# Fitting a nanobody to the helix and strand of a GYD family protein

An arginine stood out on the target, a GYD family protein. It projected from a helix and met two tyrosines and an aspartate of the starting nanobody, while the nanobody's CDR2 reached over to a neighbouring strand.

Target sequence: MPHYISLIRYTQQGAANIKESPKRLDAAKKAAKAAKGKVHSWFLTMGKYDAVIISEFPDDETAARFLLSTGAAGNVSTQTLKAFTEDEFRKIAGSL

Starting nanobody: EVQLVESGGGLVQAGGSLRLSCAASGFTISKFITYWYRQAPGKEREWVAAIGTNGETMYADSVKGRFTISRDNSKNTVYLQMNSLKPEDTAVYYCNVDKGPFAEEKVSYWGQGTQVTVSS

A model of the two together, with the target as the first chain:
Amino acid sequence: MPHYISLIRYTQQGAANIKESPKRLDAAKKAAKAAKGKVHSWFLTMGKYDAVIISEFPDDETAARFLLSTGAAGNVSTQTLKAFTEDEFRKIAGSL
Amino acid sequence: EVQLVESGGGLVQAGGSLRLSCAASGFTISKFITYWYRQAPGKEREWVAAIGTNGETMYADSVKGRFTISRDNSKNTVYLQMNSLKPEDTAVYYCNVDKGPFAEEKVSYWGQGTQVTVSS
Repeated sequence: MPHYISLIRYTQQGAANIKESPKRLDAAKKAAKAAKGKVHSWFLTMGKYDAVIISEFPDDETAARFLLSTGAAGNVSTQTLKAFTEDEFRKIAGSL
Repeated sequence: EVQLVESGGGLVQAGGSLRLSCAASGFTISKFITYWYRQAPGKEREWVAAIGTNGETMYADSVKGRFTISRDNSKNTVYLQMNSLKPEDTAVYYCNVDKGPFAEEKVSYWGQGTQVTVSS
């Protein structure tokens, strides 16, 4: 399955309600599984971004529907990168 | 009444550009996630691009770098700017909106489609 890396910043609303963030993450993991995807990792970060999520989804459309919806409640803003594993990268580089 | 109306399709030569519009009436488009899809004759409909309520964009690999989705809230309209068009971009283009898998209200609206034909 394709991988995605989402860079997250809390909005003012999200920061004010930070104590609810673990519950929102648990709900997001459940919803990802229901969409035949998986949240691999979540990291709280320090610096320009507040968190990083590594996820898998069956295709780009499914990822778009899920990942863009995470910002809809107004608690976070996201920027998402399509990502390739080291093994996938080695295959891409070997076929050049 | 609720409507989505696509426009801006037409015939264009390869390498050319078109801008499609998805105009909403009866609801505020910025409260929805907006998707562009296309369907070529004899093929399944495929996702092209999407813009979230916060303005984040995502693109299918086949159009990345050539197409740009945007939203003008004052006109209640989402656009798809299509540059460097290829014959394989020939399709009927549809816009769709929904509120995503986390919304309590399950609402989805579709437009009627606009034809894009890219000649070689």

Every structure and binding effect here came from computer prediction, with nothing measured. Numbering is sequential along each chain and follows no antibody scheme. Mutations were always in the binder, and each step was compared with the baseline, meaning the best design so far.

## The central helix

Step 1 changed M to I at position 58 in CDR2, where methionine lay against target A63, A64, L67, L68 and T80. The mutation was predicted to be harmful. No reliable pose emerged, so I can only suggest that isoleucine, branching close to the backbone, fitted poorly between helix and strand.

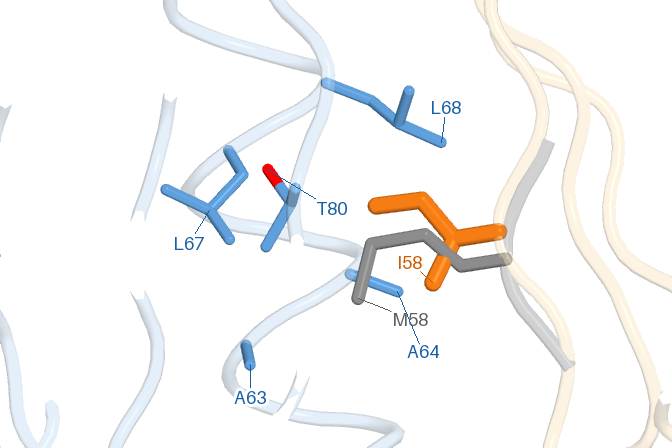
M to I at position 58, with the old side chain gray, the new one orange, and target A63, A64, L67, L68 and T80 blue. Here and below, any dashes link polar atoms that lie close in one sampled model; some don't hold up in repeat predictions, and the text doesn't count them.

Step 2 replaced the same methionine, M to F at position 58. This was predicted to be neutral, and the baseline stayed. The ring kept those contacts except target A63. Elsewhere, binder T53 and P101 gained target A72 and R65 respectively, while binder I33 lost target S69. Phenylalanine apparently supplied enough nonpolar reach to stand in for methionine.

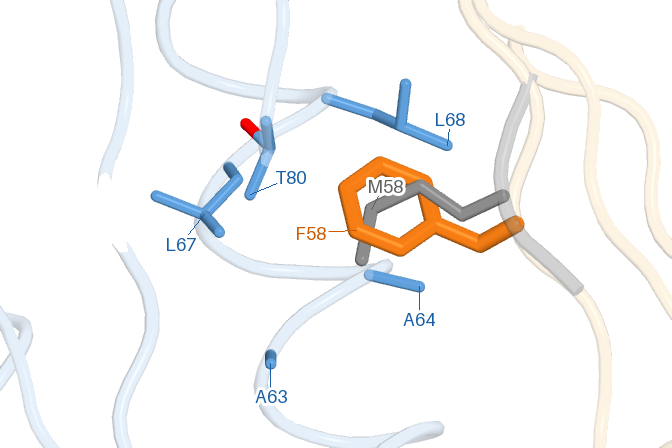
M to F at position 58, beside target A63, A64, L67, L68 and T80.

Step 3 was Y to D at position 35 in CDR1, whose ring rested against the target's arginine, R65. The variant was far inferior by the score and could not be placed with confidence. An acid near arginine sounds attractive, but short aspartate probably could not replace the ring's broad packing surface.

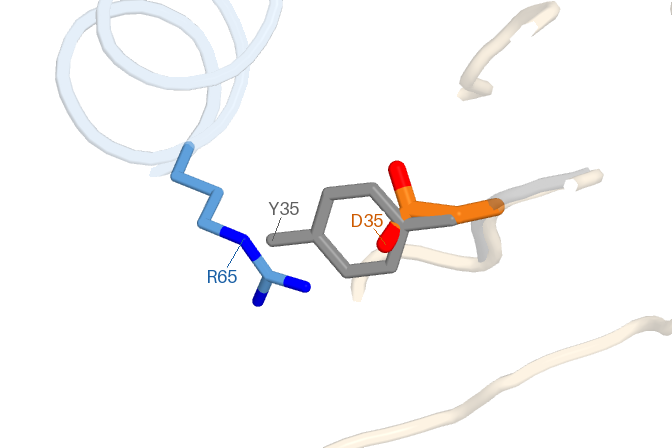
Y to D at position 35, laid onto the earlier pose beside target R65.

## CDR2 and the target strand

Step 4 changed E to S at position 56. The glutamate had packed against target L68 and T78 and hydrogen bonded to T78 and T80, including the T80 backbone. The change was predicted to be deleterious. The pose was uncertain, and serine was plausibly too short to sustain that network.

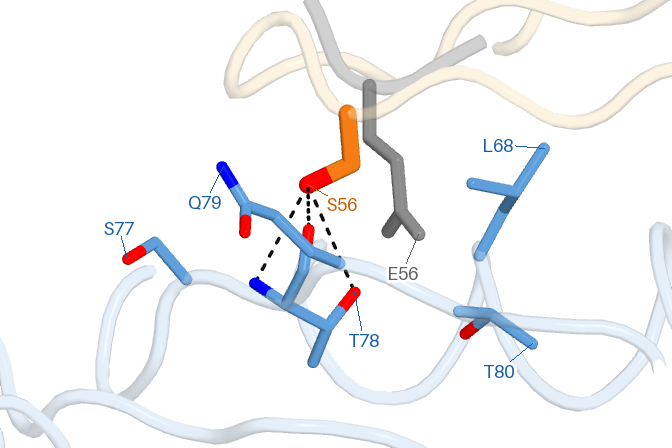
E to S at position 56, near target L68 and S77 through T80.

Step 5 paired T to N at position 53, which had grazed target G71 and A72, with D to N at position 98, the CDR3 salt bridge partner of target R65. Together they were predicted to be harmless, but were not kept. Binder N53 packed against target A72 and hydrogen bonded to its backbone, while binder N98 hardly reached the arginine. A gain may have offset a loss, or neither mattered much.

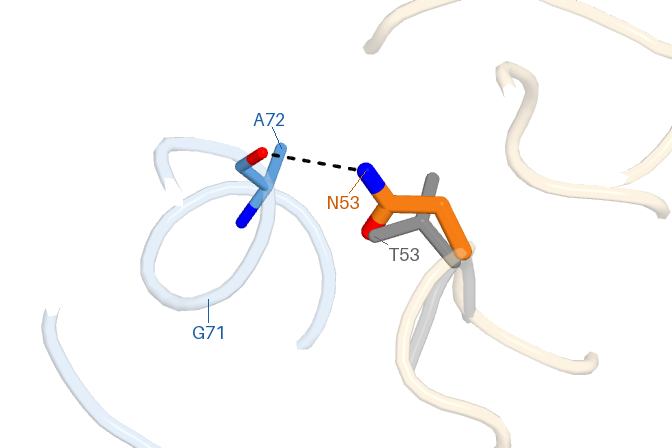
T to N at position 53, with target G71 and A72.

Step 6 tried T to Q at position 57, which had no lasting target contact. The predicted effect was neutral, and threonine stayed. Glutamine found no steady partner either, which probably explained the indifference.

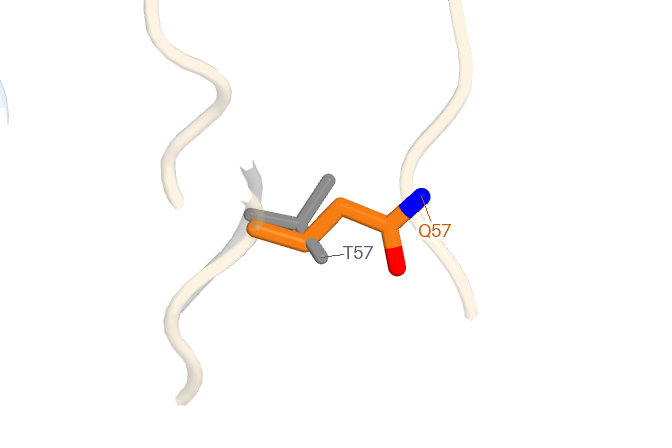
T to Q at position 57, with no target residue close enough to draw.

## CDR3 against the helix

Step 7 changed P to L at position 101, where proline touched target S69. The variant was far superior by the score and became the baseline. Leucine packed against target F66 as well as S69, and its backbone hydrogen bonded to S69. Binder T53 also gained contact with target A72. Leucine offers both a larger nonpolar surface and the backbone NH that proline lacks, and either could have helped.

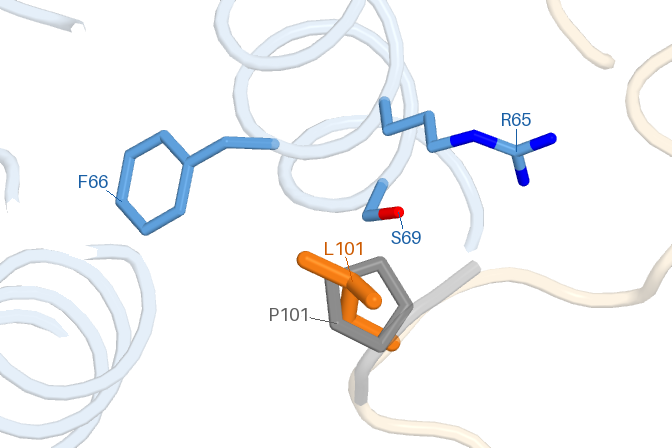
P to L at position 101, with target R65, F66 and S69.

Step 8 made G to H at position 100, where glycine only brushed target S69. This was predicted to be harmful. Histidine added packing against target S69 and A72, so the contacts did not explain the result. Perhaps the loop needed glycine's backbone freedom.

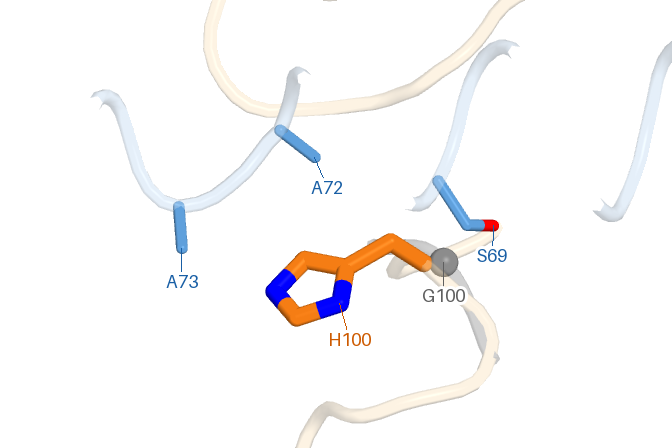
G to H at position 100, with target S69, A72 and A73.

## Polar contacts on strand and helix

Step 9 combined N to D at position 54 with E to D at position 56. The asparagine had skimmed target V76, S77 and T78, while the glutamate bonded to target T78 and T80. The pair was predicted to be beneficial, and both were carried forward.

Binder D54 now lay against target S77 and hydrogen bonded to the T78 backbone. Binder D56 kept the glutamate's bonds and added target Q79, while binder M58 reached target Y4. Two short carboxylates seemed to suit the strand's hydroxyl and backbone groups, though neither could be credited alone.

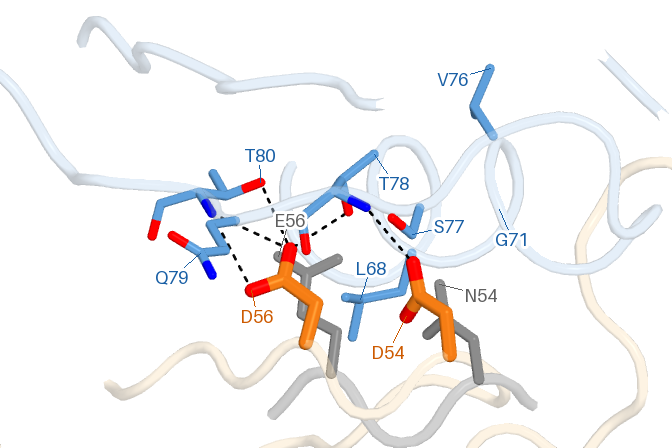
N to D at position 54 and E to D at position 56, with target L68, G71 and V76 through T80.

Step 10 joined I to R at position 51, in glancing contact with target L68, to D to I at position 98, the partner of target R65. The combination was predicted to be strongly deleterious. The salt bridge vanished, binder R51 gained nothing, and binder M58 and D61 lost packing against target L67 and K82 respectively. Since step 5 had tolerated losing that bridge, the new arginine or isoleucine may have done harm of its own.

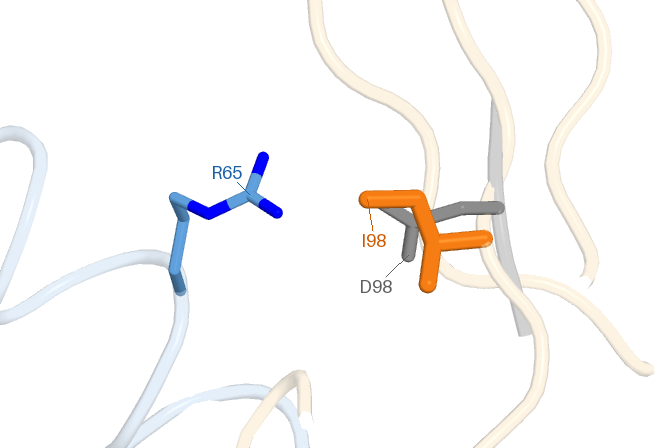
D to I at position 98, beside target R65.

Step 11 changed D to L at position 56, replacing the acid bonded to target T78 and T80. By the score, this was far inferior. Leucine retained only target L68, and binder D54 and D61 lost packing against target S77 and K82 respectively. Taken with the serine result, this suggested that the strand called for a carboxylate able to accept several hydrogen bonds.

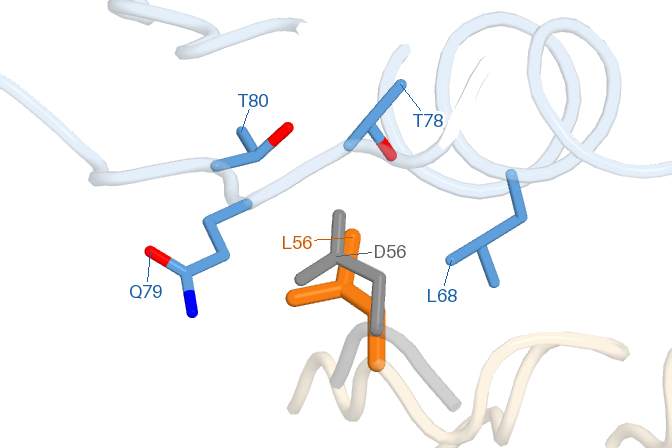
D to L at position 56, with target L68, T78, Q79 and T80.

## Across the CDR2 and CDR3 surfaces

Step 12 was L to R at position 101, where leucine by then touched target R65, F66 and S69. It was predicted to be very harmful, and no dependable pose was found. A positive charge probably sat badly next to the target's own arginine and a nonpolar ring.

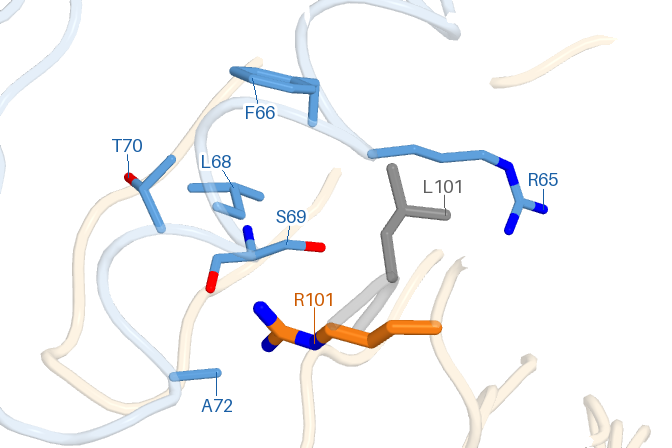
L to R at position 101, laid onto the earlier pose near target R65, F66 and S69.

Step 13 combined D to N at position 54, which had contacted target S77 and T78, with T to D at position 57, which just grazed target T80. The result was inferior by the score. Binder N54 bonded to the backbone of target V76 instead of T78. Binder D56 shifted toward target S77 and the T78 backbone, losing L68, Q79 and the T80 backbone bond. Either mutation could have displaced the network.

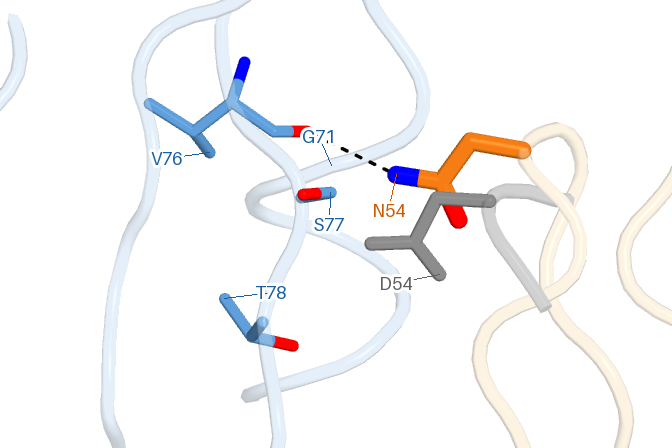
D to N at position 54, with target G71, V76, S77 and T78.

Step 14 made I to R at position 51, at the fringe of target L68, and M to Y at position 58, which nestled among target Y4, A63, A64, L67, L68 and T80. The pair was predicted to be highly deleterious. Tyrosine hydrogen bonded to target T80 but lost Y4 and A63, and binder I33, Y37 and D61 each lost some packing. Both variants carrying binder R51 fared badly, making it a suspect, although it was never tested alone.

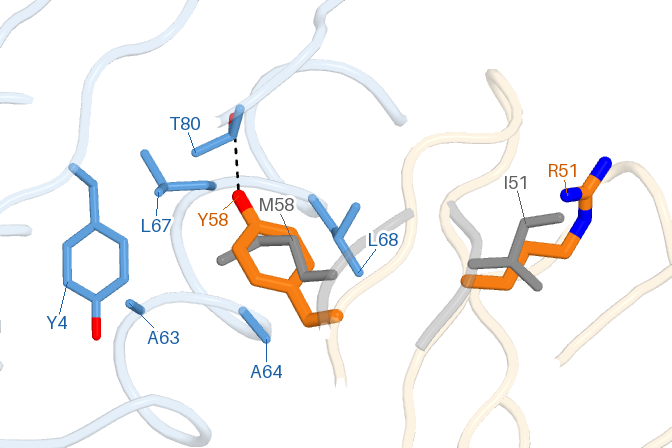
M to Y at position 58 and I to R at position 51, with target Y4, A63, A64, L67, L68 and T80.

Step 15 paired T to V at position 53, against target A72, with L to I at position 101, against target R65, F66 and S69. This was predicted to be helpful and gave a new baseline. Valine stayed on target A72, while isoleucine kept the F66 packing and the backbone bond to S69. No added contact explained the gain, though nonpolar valine may have matched alanine better, or isoleucine may have steadied the loop.

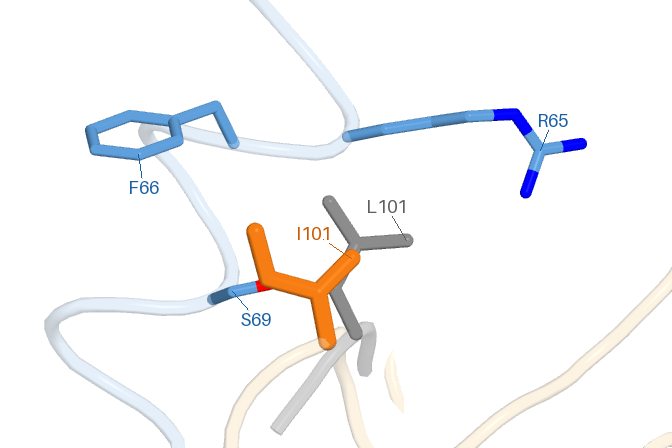
L to I at position 101, with target R65, F66 and S69.

Step 16 combined A to G at position 50 and G to D at position 100, which had lightly touched target L68 and S69 respectively. The variant was far inferior by the score and lacked a trustworthy pose. Losing the CDR3 glycine may have hurt, as in step 8, but so might removing the alanine's methyl group.

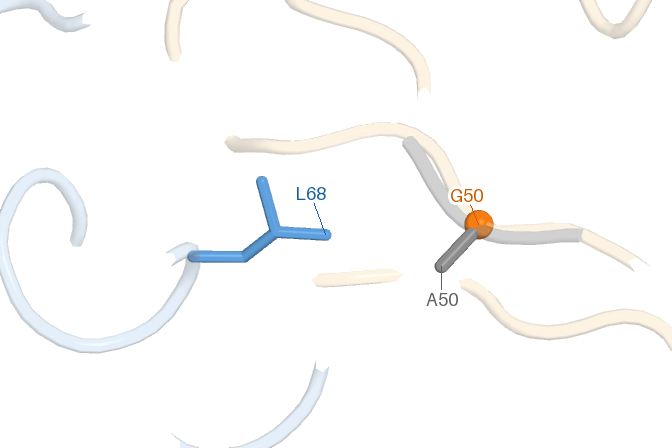
A to G at position 50, laid onto the earlier pose beside target L68.

## The whole interface

The best design came from step 15 and was far superior to the start by the score. It carried V53, D54, D56 and I101.

Final nanobody: EVQLVESGGGLVQAGGSLRLSCAASGFTISKFITYWYRQAPGKEREWVAAIGVDGDTMYADSVKGRFTISRDNSKNTVYLQMNSLKPEDTAVYYCNVDKGIFAEEKVSYWGQGTQVTVSS

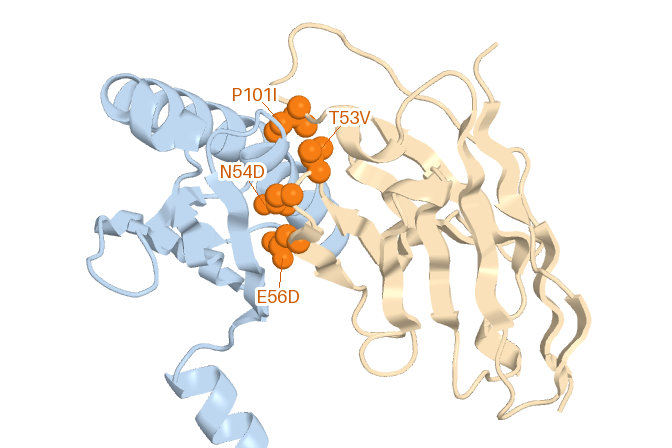
The final complex, with the target pale blue, the binder pale orange, and side chains that differ from the start as orange spheres.

Along the target helix, the predictions favored nonpolar packing: leucine or isoleucine at binder position 101 against target F66, methionine or phenylalanine at 58 against target L67 and L68, and tyrosine at 35 against target R65. Along the strand, they favored an acid at binder position 56 bonded to target T78 and T80, best as aspartate alongside binder D54. Binder I33, Y37, W47, V53, D61, D98 and F102 completed the modelled interface, though none was tested alone.

The predictions argued against aspartate at binder position 35, serine or leucine at 56, isoleucine at 58, arginine at 101 and replacing G100. Arginine at 51 also looked worth avoiding, on less direct evidence.